# Side-chain swaps in an antibody Fv against a Streptomyces SsgA family regulator

The binder, an antibody Fv, covers two helical stretches and the neighbouring strand and loops of an SsgA family sporulation and cell division regulator from Streptomyces. This surface has a patch of leucines and a histidine, bordered by glutamates and a pair of arginines.

Target sequence: MQLLLGPDEAVPVAGRFSYRSDRPYEVEVAFISRGRTVATWLFARELLLAGLHGEAGEGDVRVWPFRRPGEPRRVHIELSTDDSICELSVRASELTPWLEQTAAIVPPGHEGHYLDLDTHLARLLAGKC

Starting Fv: VH: EVQLVQSGAEVKKPGESLKISCKGSGYSFKYHAIHWVRQAPGQRLEWMGSINGYDGKPAYNQKFKDRFVFSLDTSVSTAYLQISSLKAEDTAVYYCARILLLYLDYWGQGTTVTVSS VL: DIQMTQSPSSVSASVGDRVTITCSASQGEDNELNWYQQKPGKAPKLLIYHASSLESGVPSRFSGSGSGTDFTLTISSLQPEDFATYYCQYYDDGSLTFGGGTKLEIK

Co-folded model of the target and the binder:
């Protein structure tokens, strides 16, 4: 995963995507620095699914596919906080198979069979990129 | 349950126009593009293009840039395909389908269009 | 523009036979190839996505393989309900390209 600093400037960042069948509407992304989680974001899984094939957004998160000619396809994720905007880039070849694994566990449209609404579902960490 | 329900069969004469509807239910319509696929009698499936449910932005296969218009009404979760100046070669079944990830997981039942003199 | 070559265009087989259908893309670096089954008068139905992943509810006798530009759908033991037309489909940058189809007929 990359943090985009400008049109041709990016730095690698470590991130861990997590999906739980008992929280079937959400994906968690943990940003890792020096072996420690420094920020965590919750995304709707549907939003990441949409970002593979077109632009979509909800609240502080916007996603869209991106490709420069001759380069691998990527998904861009824009995260907005009170005092900053950060843009992340993930290779589509890495994100797509992982999302397909989540779809195999809980098919989109069947999330209600796995849902427990009174637990940790709406956890948001306001963090800088 | 996810469903895509299309409008009924059309019989038309050359030069007329038609508008096919595709109503989605059981999912968040704005998060999924709708793709249009044509199948002439006895022929292969042919991709026509798509429309993004979030912003209504269409993308067309170059073959279908003329006479074919995609649109949405998000308030009723419905995609539309409009064909103008109909020709006999437009005789086909027209499908709408939802994209999930990078594949079409749910399809409408198809709308049969017959264009004849 | 990606061209898809699907072969054979038709095949006659008996119940219990092993059937193999191939698709070749003119170019490609990922495995965004999908397989659909279509019965007469019906909409296509997704069988396999991402080259080898089986859609929910699809019998395990169906399998997909291949990578890059060459892909294969295999039916390990043909059943009466498998007589249909099969299409491959490749995804590239928002565009879809279907193969020419393979009609599977009972011998």
């Amino acid at each position: 995963m990359q943090l985009l600093l400008g049109p041709d400037e990016a730095v690698p960042v470590a991130g861990r995507f997590s999906y739980r069948s008992d929280r079937p509407y959400e994906v968690e992304v943990a940003f890792i620095s020096r072996g420690r989680t420094v920020a965590t974001w919750l995304f709707a899984r549907e939003l990441l699914l949409a970002g593979l094939h077109g632009e979509a957004g909800e609240g502080d998160v916007r996603v869209w596919p991106f490709r420069r000619p001759g380069e691998p396809r990527r998904v861009h994720i824009e995260l907005s906080t009170d005092d900053s905007i950060c843009e992340l880039s993930v290779r589509a070849s890495e994100l797509t198979p992982w999302l397909e694994q989540t779809a195999a566990i809980v098919p989109p449209g069947h999330e209600g069979h796995y849902l427990d609404l009174d637990t940790h579902l709406a956890r948001l960490l306001a963090g800088k990129c | 349950e996810v469903q895509l329900v299309q409008s009924g069969a059309e019989v038309k004469k050359p030069g007329e126009s038609l508008k096919i509807s595709c109503k989605g239910s059981g999912y968040s319509f704005k998060y999924h593009a709708i793709h249009w696929v044509r199948q002439a009698p006895g022929q292969r499936l042919e991709w026509m293009g798509s429309i993004n449910g979030y912003d209504g932005k269409p993308a067309y296969n170059q073959k279908f840039k003329d006479r074919f218009v995609f649109s949405l009404d998000t308030s009723v979760s419905t995609a539309y395909l409009q064909i103008s100046s109909l020709k006999a070669e437009d005789t086909a079944v027209y499908y709408c389908a939802r994209i999930l990830l990078l594949y079409l997981d749910y399809w409408g039942q198809g709308t049969t269009v017959t264009v004849s003199s | 523009d990606i061209q898809m070559t699907q072969s054979p265009s038709s095949v006659s087989a008996s119940v219990g036979d092993r059937v193999t259908i191939t698709c070749s893309a003119s170019q490609g670096e990922d495995n965004e190839l999908n397989w659909y089954q279509q019965k007469p008068g019906k909409a296509p139905k997704l069988l396999i996505y991402h080259a080898s992943s089986l859609e929910s509810g699809v019998p395990s006798r169906f399998s997909g393989s291949g990578s890059g530009t060459d892909f294969t759908l295999t039916i390990s033991s043909l059943q009466p309900e498998d007589f249909a037309t099969y299409y491959c489909q490749y995804y590239d940058d928002g565009s879809l390209t279907f193969g020419g189809g393979t009609k599977l007929e009972i011998k």

Every structure and outcome here reflects how a predictive model sees the interface, and none is a laboratory measurement. Numbering is sequential along each chain rather than by an antibody scheme. Each mutant is built on, and compared with, the best design so far, called the parent sequence.

## Heavy-chain K30S with light-chain Y49W and Y91R

Benchmarked against the parent sequence, this mutant ranks far lower for predicted binding. In the parent, heavy-chain Lys30 forms a salt bridge with target Glu58, light-chain Tyr49 rests against target Glu100, and light-chain Tyr91 grazes target Leu52 and His53. The mutant cannot be placed reliably on the target, so its contacts cannot show which swap does the harm.

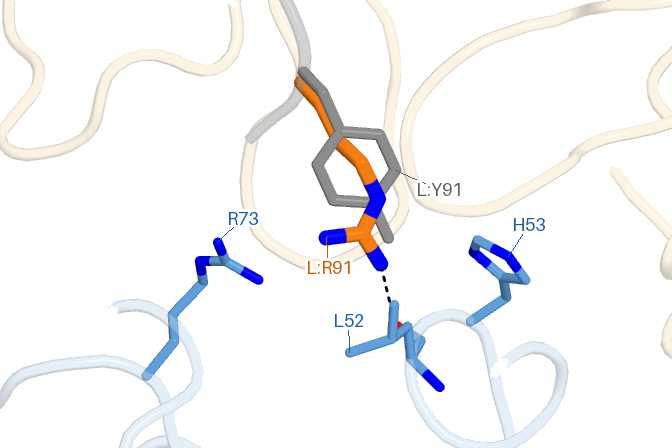
Light-chain Y91R near target Leu52, His53 and Arg73, with the old side chain gray, the new one orange and target residues blue. Only one of the repeated predictions is pictured each time, with dashes for its possible hydrogen bonds; some don't hold up in repeat predictions, and the text doesn't count them.

## Heavy-chain Y103T with light-chain Y91L and D93E

With these swaps, the Fv is predicted to bind much like the parent sequence, which is retained. Light-chain Glu93 keeps the aspartate's salt bridge to target Arg67, suggesting that charge matters more than length here. Both replaced tyrosines make only glancing contact, which may be why smaller residues are tolerated.

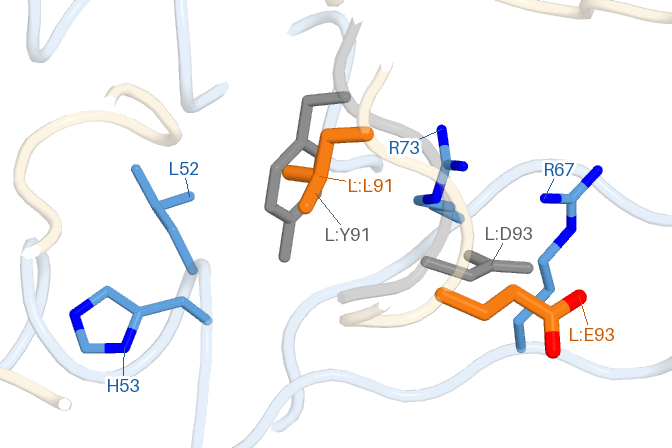
Light-chain D93E and Y91L with target Leu52, His53, Arg67 and Arg73.

## Heavy-chain S28A, Y31I and Y54R

If the binder is given these swaps, it is expected to bind far worse. In the parent, heavy-chain Ser28 hydrogen-bonds to target Glu46. Heavy-chain Tyr31 lies against target Glu46, Leu47 and Ala50 and bonds to Glu58, while heavy-chain Tyr54 covers target Glu55 through Gly57. Losing these hydroxyls and rings together plausibly weakens the hold on the acidic border, but the mutant yields no dependable structure to confirm it.

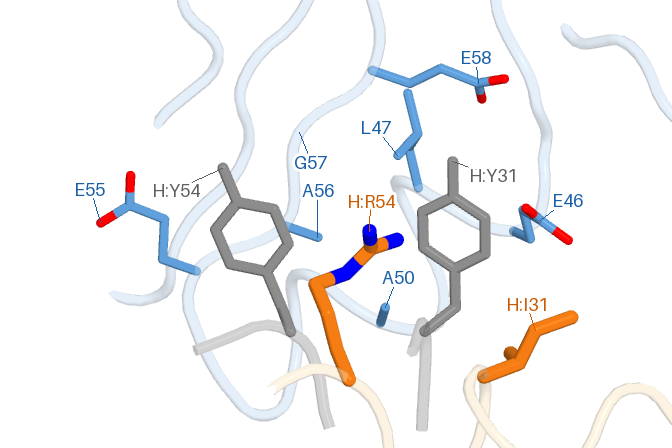
Heavy-chain Y31I and Y54R with target Glu46, Leu47, Ala50 and Glu55 through Glu58.

## Heavy-chain S28Y with light-chain E32Q and Y49V

Predicted affinity after these swaps stands below that of the parent sequence. Heavy-chain Tyr28 leans on target Glu46 but lacks the serine's hydrogen bond, and light-chain Val49 gives up the tyrosine's contact with target Glu100. Light-chain E32Q removes a negative charge near that same glutamate, but any relief appears to be outweighed.

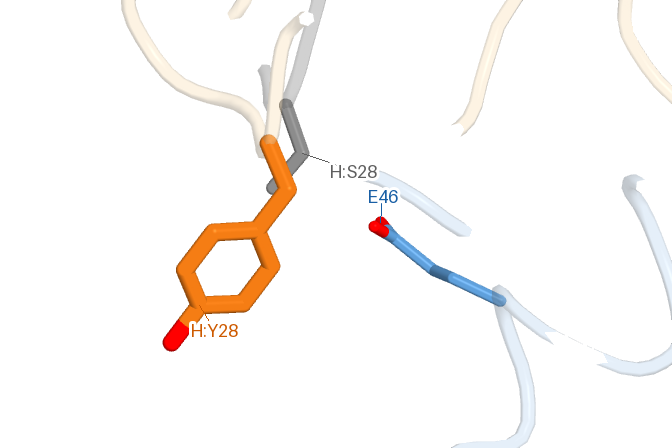
Heavy-chain S28Y beside target Glu46.

## Heavy-chain Y106R with light-chain H50Y and Y91N

It seems from the prediction that this mutant binds far less strongly than the parent sequence. Light-chain His50 originally sits against target Glu100, while heavy-chain Tyr106 brushes target His110 and light-chain Tyr91 brushes target Leu52 and His53. The mutant's placement is uncertain, leaving the cause unresolved.

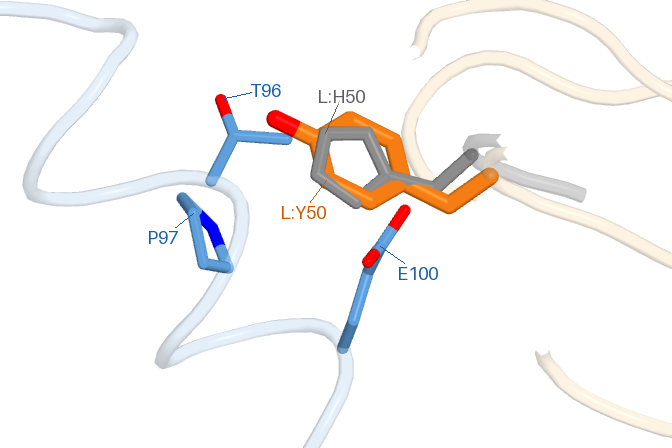
Light-chain H50Y with target Thr96, Pro97 and Glu100.

## Heavy-chain L101F

Once L101F is made, the modelled interaction is preserved at about the parent's level, and the swap is not kept. Heavy-chain Leu101 nestles among target Leu49, Leu52, Leu99 and Glu100. Phenylalanine keeps these neighbours and also reaches target Ala103, so this largely hydrophobic patch seems to accept a ring without rewarding it.

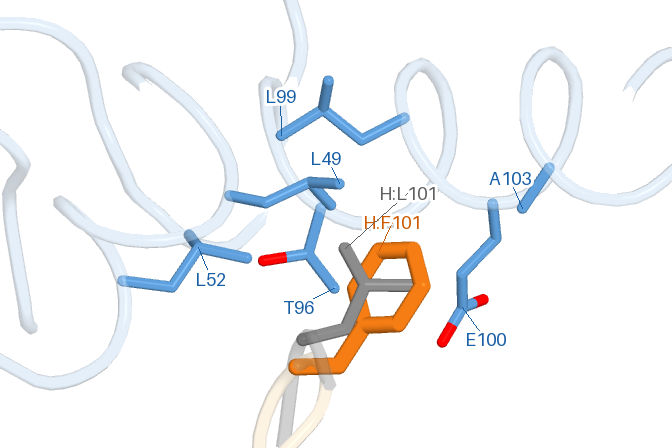
Heavy-chain L101F among target Leu49, Leu52, Leu99, Glu100 and Ala103.

## Light-chain E32Y

Set against the parent sequence, the E32Y mutant ranks higher for predicted binding and becomes the new parent. Light-chain Glu32 holds a negative charge close to target Glu100, whereas the neutral tyrosine only skims target Ala92, Ser93 and Thr96. With so little new contact, relief of charge repulsion is the likeliest explanation.

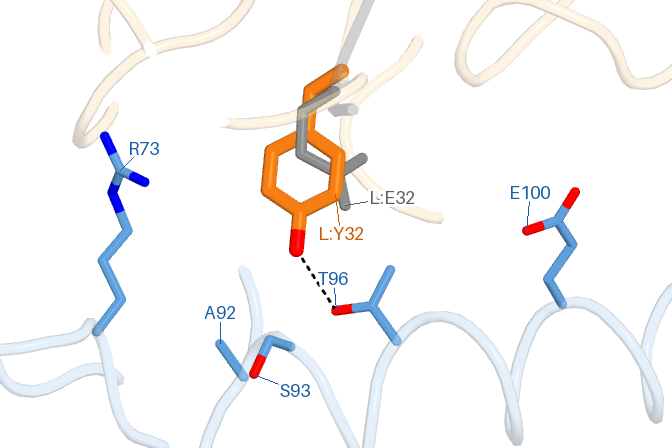
Light-chain E32Y with target Ala92, Ser93, Thr96 and Glu100.

## Heavy-chain L101F with light-chain D30Q and H50R

As for this combination, the Fv is predicted to bind far more loosely. Light-chain Gln30 loses the aspartate's salt bridge to target Arg73. Light-chain Arg50 lies against target Pro97 and Glu100 without the hydrogen bond that histidine makes to Glu100 in this parent. Heavy-chain Phe101 stays in the leucine patch, though heavy-chain Leu102 comes away from target Leu52. Because L101F alone is neutral in the earlier parent, suspicion falls on the light-chain swaps.

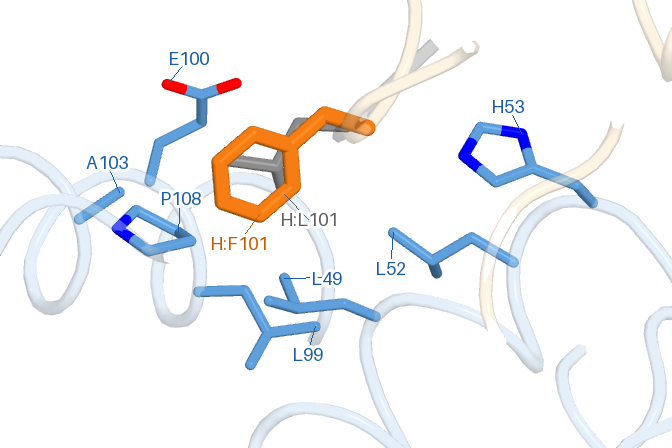
Heavy-chain L101F with target Leu49, His53, Leu99, Glu100 and Ala103.

## Heavy-chain H32Y with light-chain G94N

Given these swaps, the binder is expected to bind better, and both are carried forward. Heavy-chain Tyr32 keeps the histidine's hydrogen bond to target Glu46 and adds packing against it. Light-chain Asn94 just reaches target His53, where glycine makes no stable contact, and heavy-chain Tyr31 gains a backbone hydrogen bond to that histidine. Either swap, or both, could be responsible.

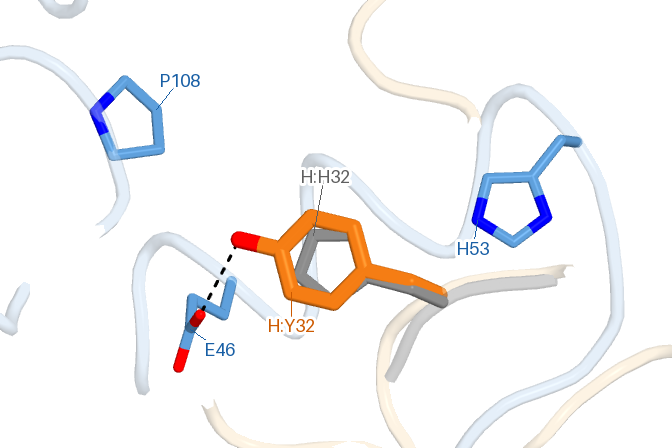
Heavy-chain H32Y with target Glu46, His53 and Pro108.

## Heavy-chain Y32A and L101F

Computed affinity after these swaps stands about level with that of the parent sequence, which stays in place. Heavy-chain Ala32 gives up target Glu46, while heavy-chain Phe101 adds contact with target Leu52, Thr96 and Ala103. The Fv shifts: heavy-chain Ser28 and Tyr31 lose their hydrogen bonds to the target's glutamates, but heavy-chain Lys30 pairs with target Glu46. The gains and losses may simply cancel.

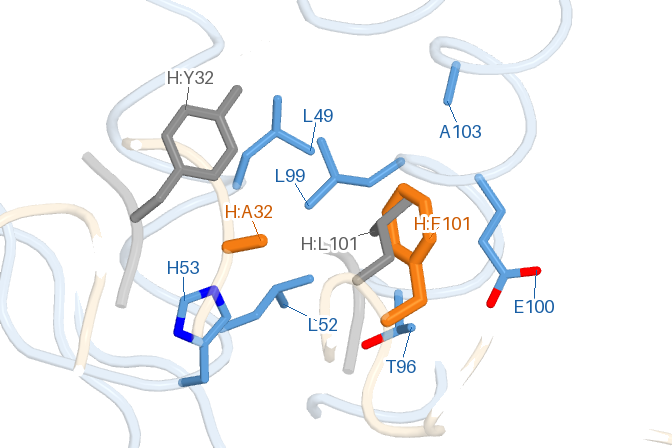
Heavy-chain L101F and Y32A with target Leu49, Leu52, His53, Thr96 and Ala103.

## Heavy-chain K30Y and Y106L with light-chain Y91W

This mutant appears, as modelled, to bind less strongly than the parent sequence. Heavy-chain Tyr30 trades the lysine's salt bridge with target Glu58 for a faint touch on target Gly57, and heavy-chain Leu106 makes no lasting contact. Light-chain Trp91 presses more fully on target His53 and Arg73, but heavy-chain Tyr31 and light-chain Tyr32 lose hydrogen bonds. The missing charge pair is a plausible contributor, though it is not tested alone.

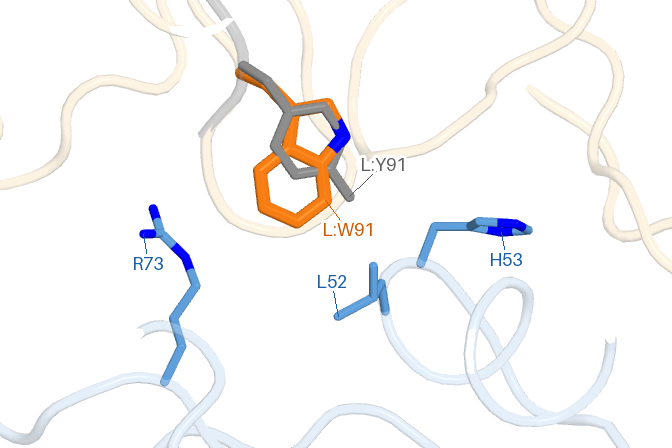
Light-chain Y91W with target Leu52, His53 and Arg73.

## Heavy-chain L101F with light-chain Y32E

Once these swaps are made, the predicted interaction is severely undermined. Light-chain Tyr32 hydrogen-bonds to target Thr96 in this parent, whereas glutamate finds no stable partner. The salt bridge from light-chain Asp30 to target Arg73 also disappears. Heavy-chain Phe101 occupies its usual patch, so the likelier cause is the return of an acid to a position where removing one helps.

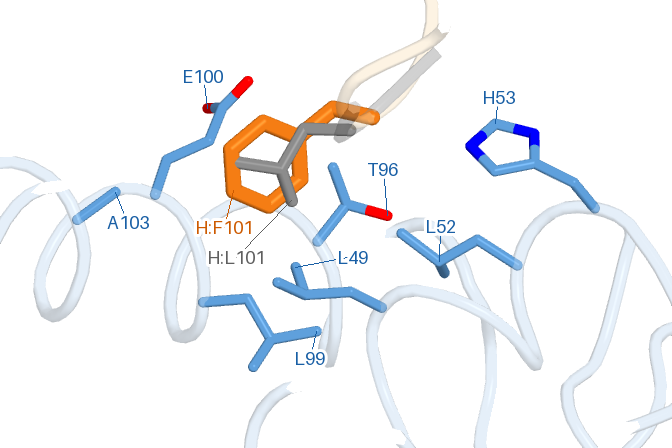
Heavy-chain L101F with target Leu49, Leu52, His53, Leu99, Glu100 and Ala103.

## Heavy-chain Y54F and L101I with light-chain Y32G

Benchmarked against the parent sequence, this mutant ranks higher for predicted binding and replaces it. Heavy-chain Ile101 keeps the leucine's contacts, adds target Leu52 and Thr96, and makes a backbone hydrogen bond to target His53. Heavy-chain Phe54 moves toward target Leu47 and Ala50, a nonpolar setting suited to a ring with no hydroxyl.

Target Glu55 loses its backbone bond to heavy-chain Asn52, but also escapes the like charge of heavy-chain Asp55. Light-chain Gly32 gives up the bond to target Thr96 without introducing a charge. Better hydrophobic fit may explain the gain, although no single swap can be credited.

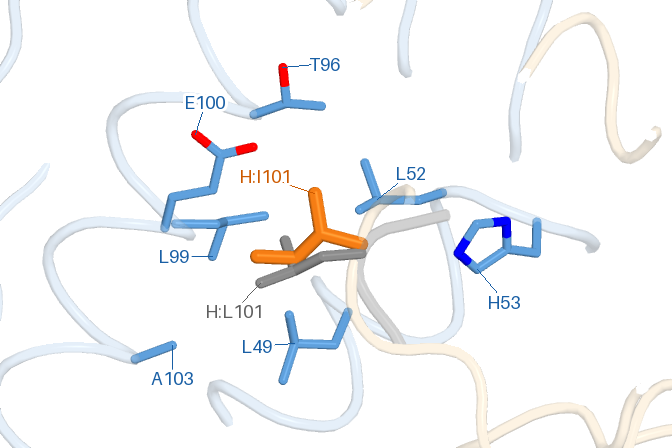
Heavy-chain L101I among target Leu49, Leu52, His53, Thr96, Leu99 and Glu100.

## Heavy-chain G53T and L102Y with light-chain G32Y

With these swaps, the Fv is predicted to bind more tightly, and all three pass into the parent sequence. Heavy-chain Leu102 has no stable contact by this stage, while tyrosine there spans target Leu52, His53 and Thr96. The restored light-chain Tyr32 now rests on target Glu100 and hydrogen-bonds to it. Heavy-chain Thr53 does not engage the target, so the two tyrosines, each filling an idle position, are the more probable contributors.

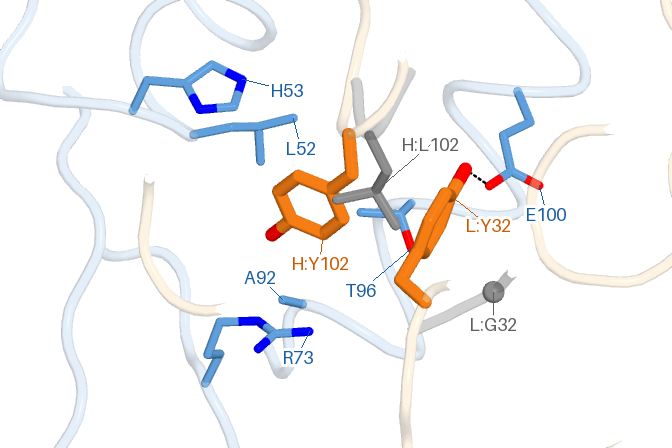
Heavy-chain L102Y and light-chain G32Y with target Leu52, His53, Thr96 and Glu100.

## Heavy-chain L100Y

If the binder is given L100Y, it is expected to bind worse. Heavy-chain Tyr100 keeps the leucine's contacts with target Leu49 and Pro108 and adds Ala103. However, heavy-chain Arg98 loses its hydrogen bond to the backbone of target Pro108, and heavy-chain Val2 leaves target Gly109. The larger ring may prop the Fv away from this loop.

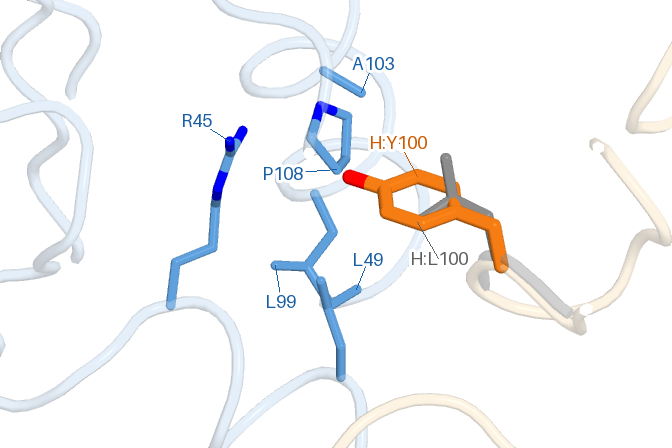
Heavy-chain L100Y with target Leu49, Ala103 and Pro108.

## Heavy-chain I101Y with light-chain N94G

Predicted affinity after these swaps stands far below that of the parent sequence. In this parent, light-chain Asn94 hydrogen-bonds to both the backbone and side chain of target His53, and glycine forfeits that hold. Heavy-chain Tyr101 stays in the leucine patch and bonds to the backbone of target Leu99, but loses the backbone bond to target His53. Contacts with target Pro108 and Gly109 are lost too. Both the looser hold on the histidine and the tyrosine's bulk may contribute.

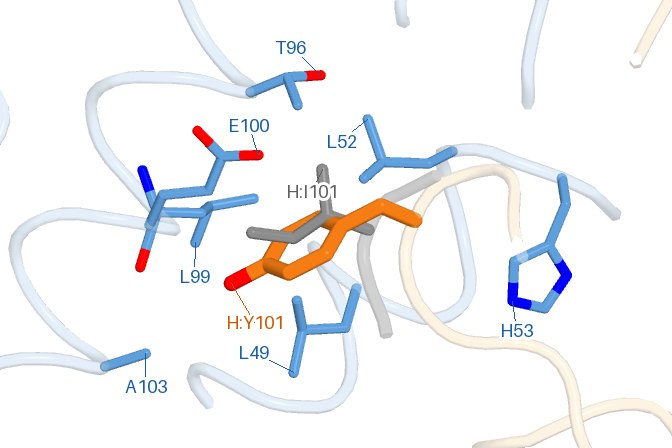
Heavy-chain I101Y with target Leu49, Leu52, His53, Thr96, Leu99 and Glu100.

## The resulting design

The best design overall carries heavy-chain H32Y, G53T, Y54F, L101I and L102Y with light-chain E32Y and G94N. It is predicted to bind far better than the starting Fv, and its interface is modelled with confidence.

Final Fv: VH: EVQLVQSGAEVKKPGESLKISCKGSGYSFKYYAIHWVRQAPGQRLEWMGSINTFDGKPAYNQKFKDRFVFSLDTSVSTAYLQISSLKAEDTAVYYCARILIYYLDYWGQGTTVTVSS VL: DIQMTQSPSSVSASVGDRVTITCSASQGEDNYLNWYQQKPGKAPKLLIYHASSLESGVPSRFSGSGSGTDFTLTISSLQPEDFATYYCQYYDDNSLTFGGGTKLEIK

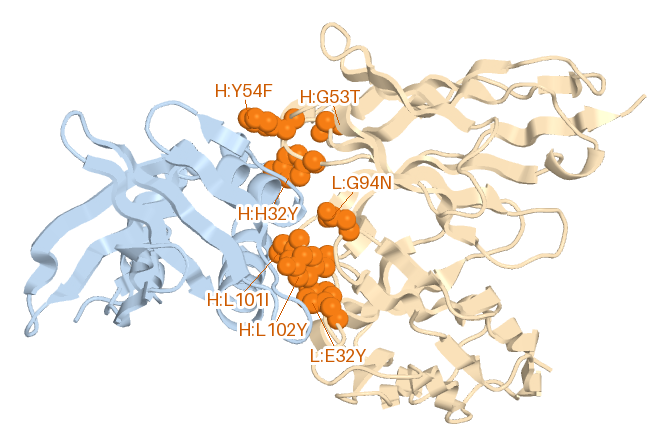
The whole final complex, with the target pale blue, the binder pale orange and side chains that differ from the start as orange spheres.

## What this target wants from a binder

Over the target's leucine patch, the predictions favor leucine, isoleucine and tyrosine at heavy-chain positions 100, 101 and 102. Extra bulk does not pay everywhere: phenylalanine at heavy-chain 101 is neutral on its own, and tyrosine at heavy-chain 100 is worse despite touching more of the target.

Along the acidic border, they favor hydrogen-bond donors, especially rings that can also pack. Heavy-chain Ser28, Tyr31 and Tyr32 meet target Glu46 and Glu58, with heavy-chain Lys30 supplying an opposite charge. Light-chain Tyr32, Tyr49 and His50 surround target Glu100. Elsewhere, light-chain Tyr91 and Asn94 offer polar partners to target His53, and acids at light-chain 92 and 93 pair with target Arg67 and Arg73.

The clearest things to avoid, by these predictions, are glutamate at light-chain 32 and tyrosine at heavy-chain 100. Mutants that replace heavy-chain Lys30 or Tyr31, or light-chain Tyr49 or His50, also fare worse, though always alongside other swaps, so the case for keeping each is less certain.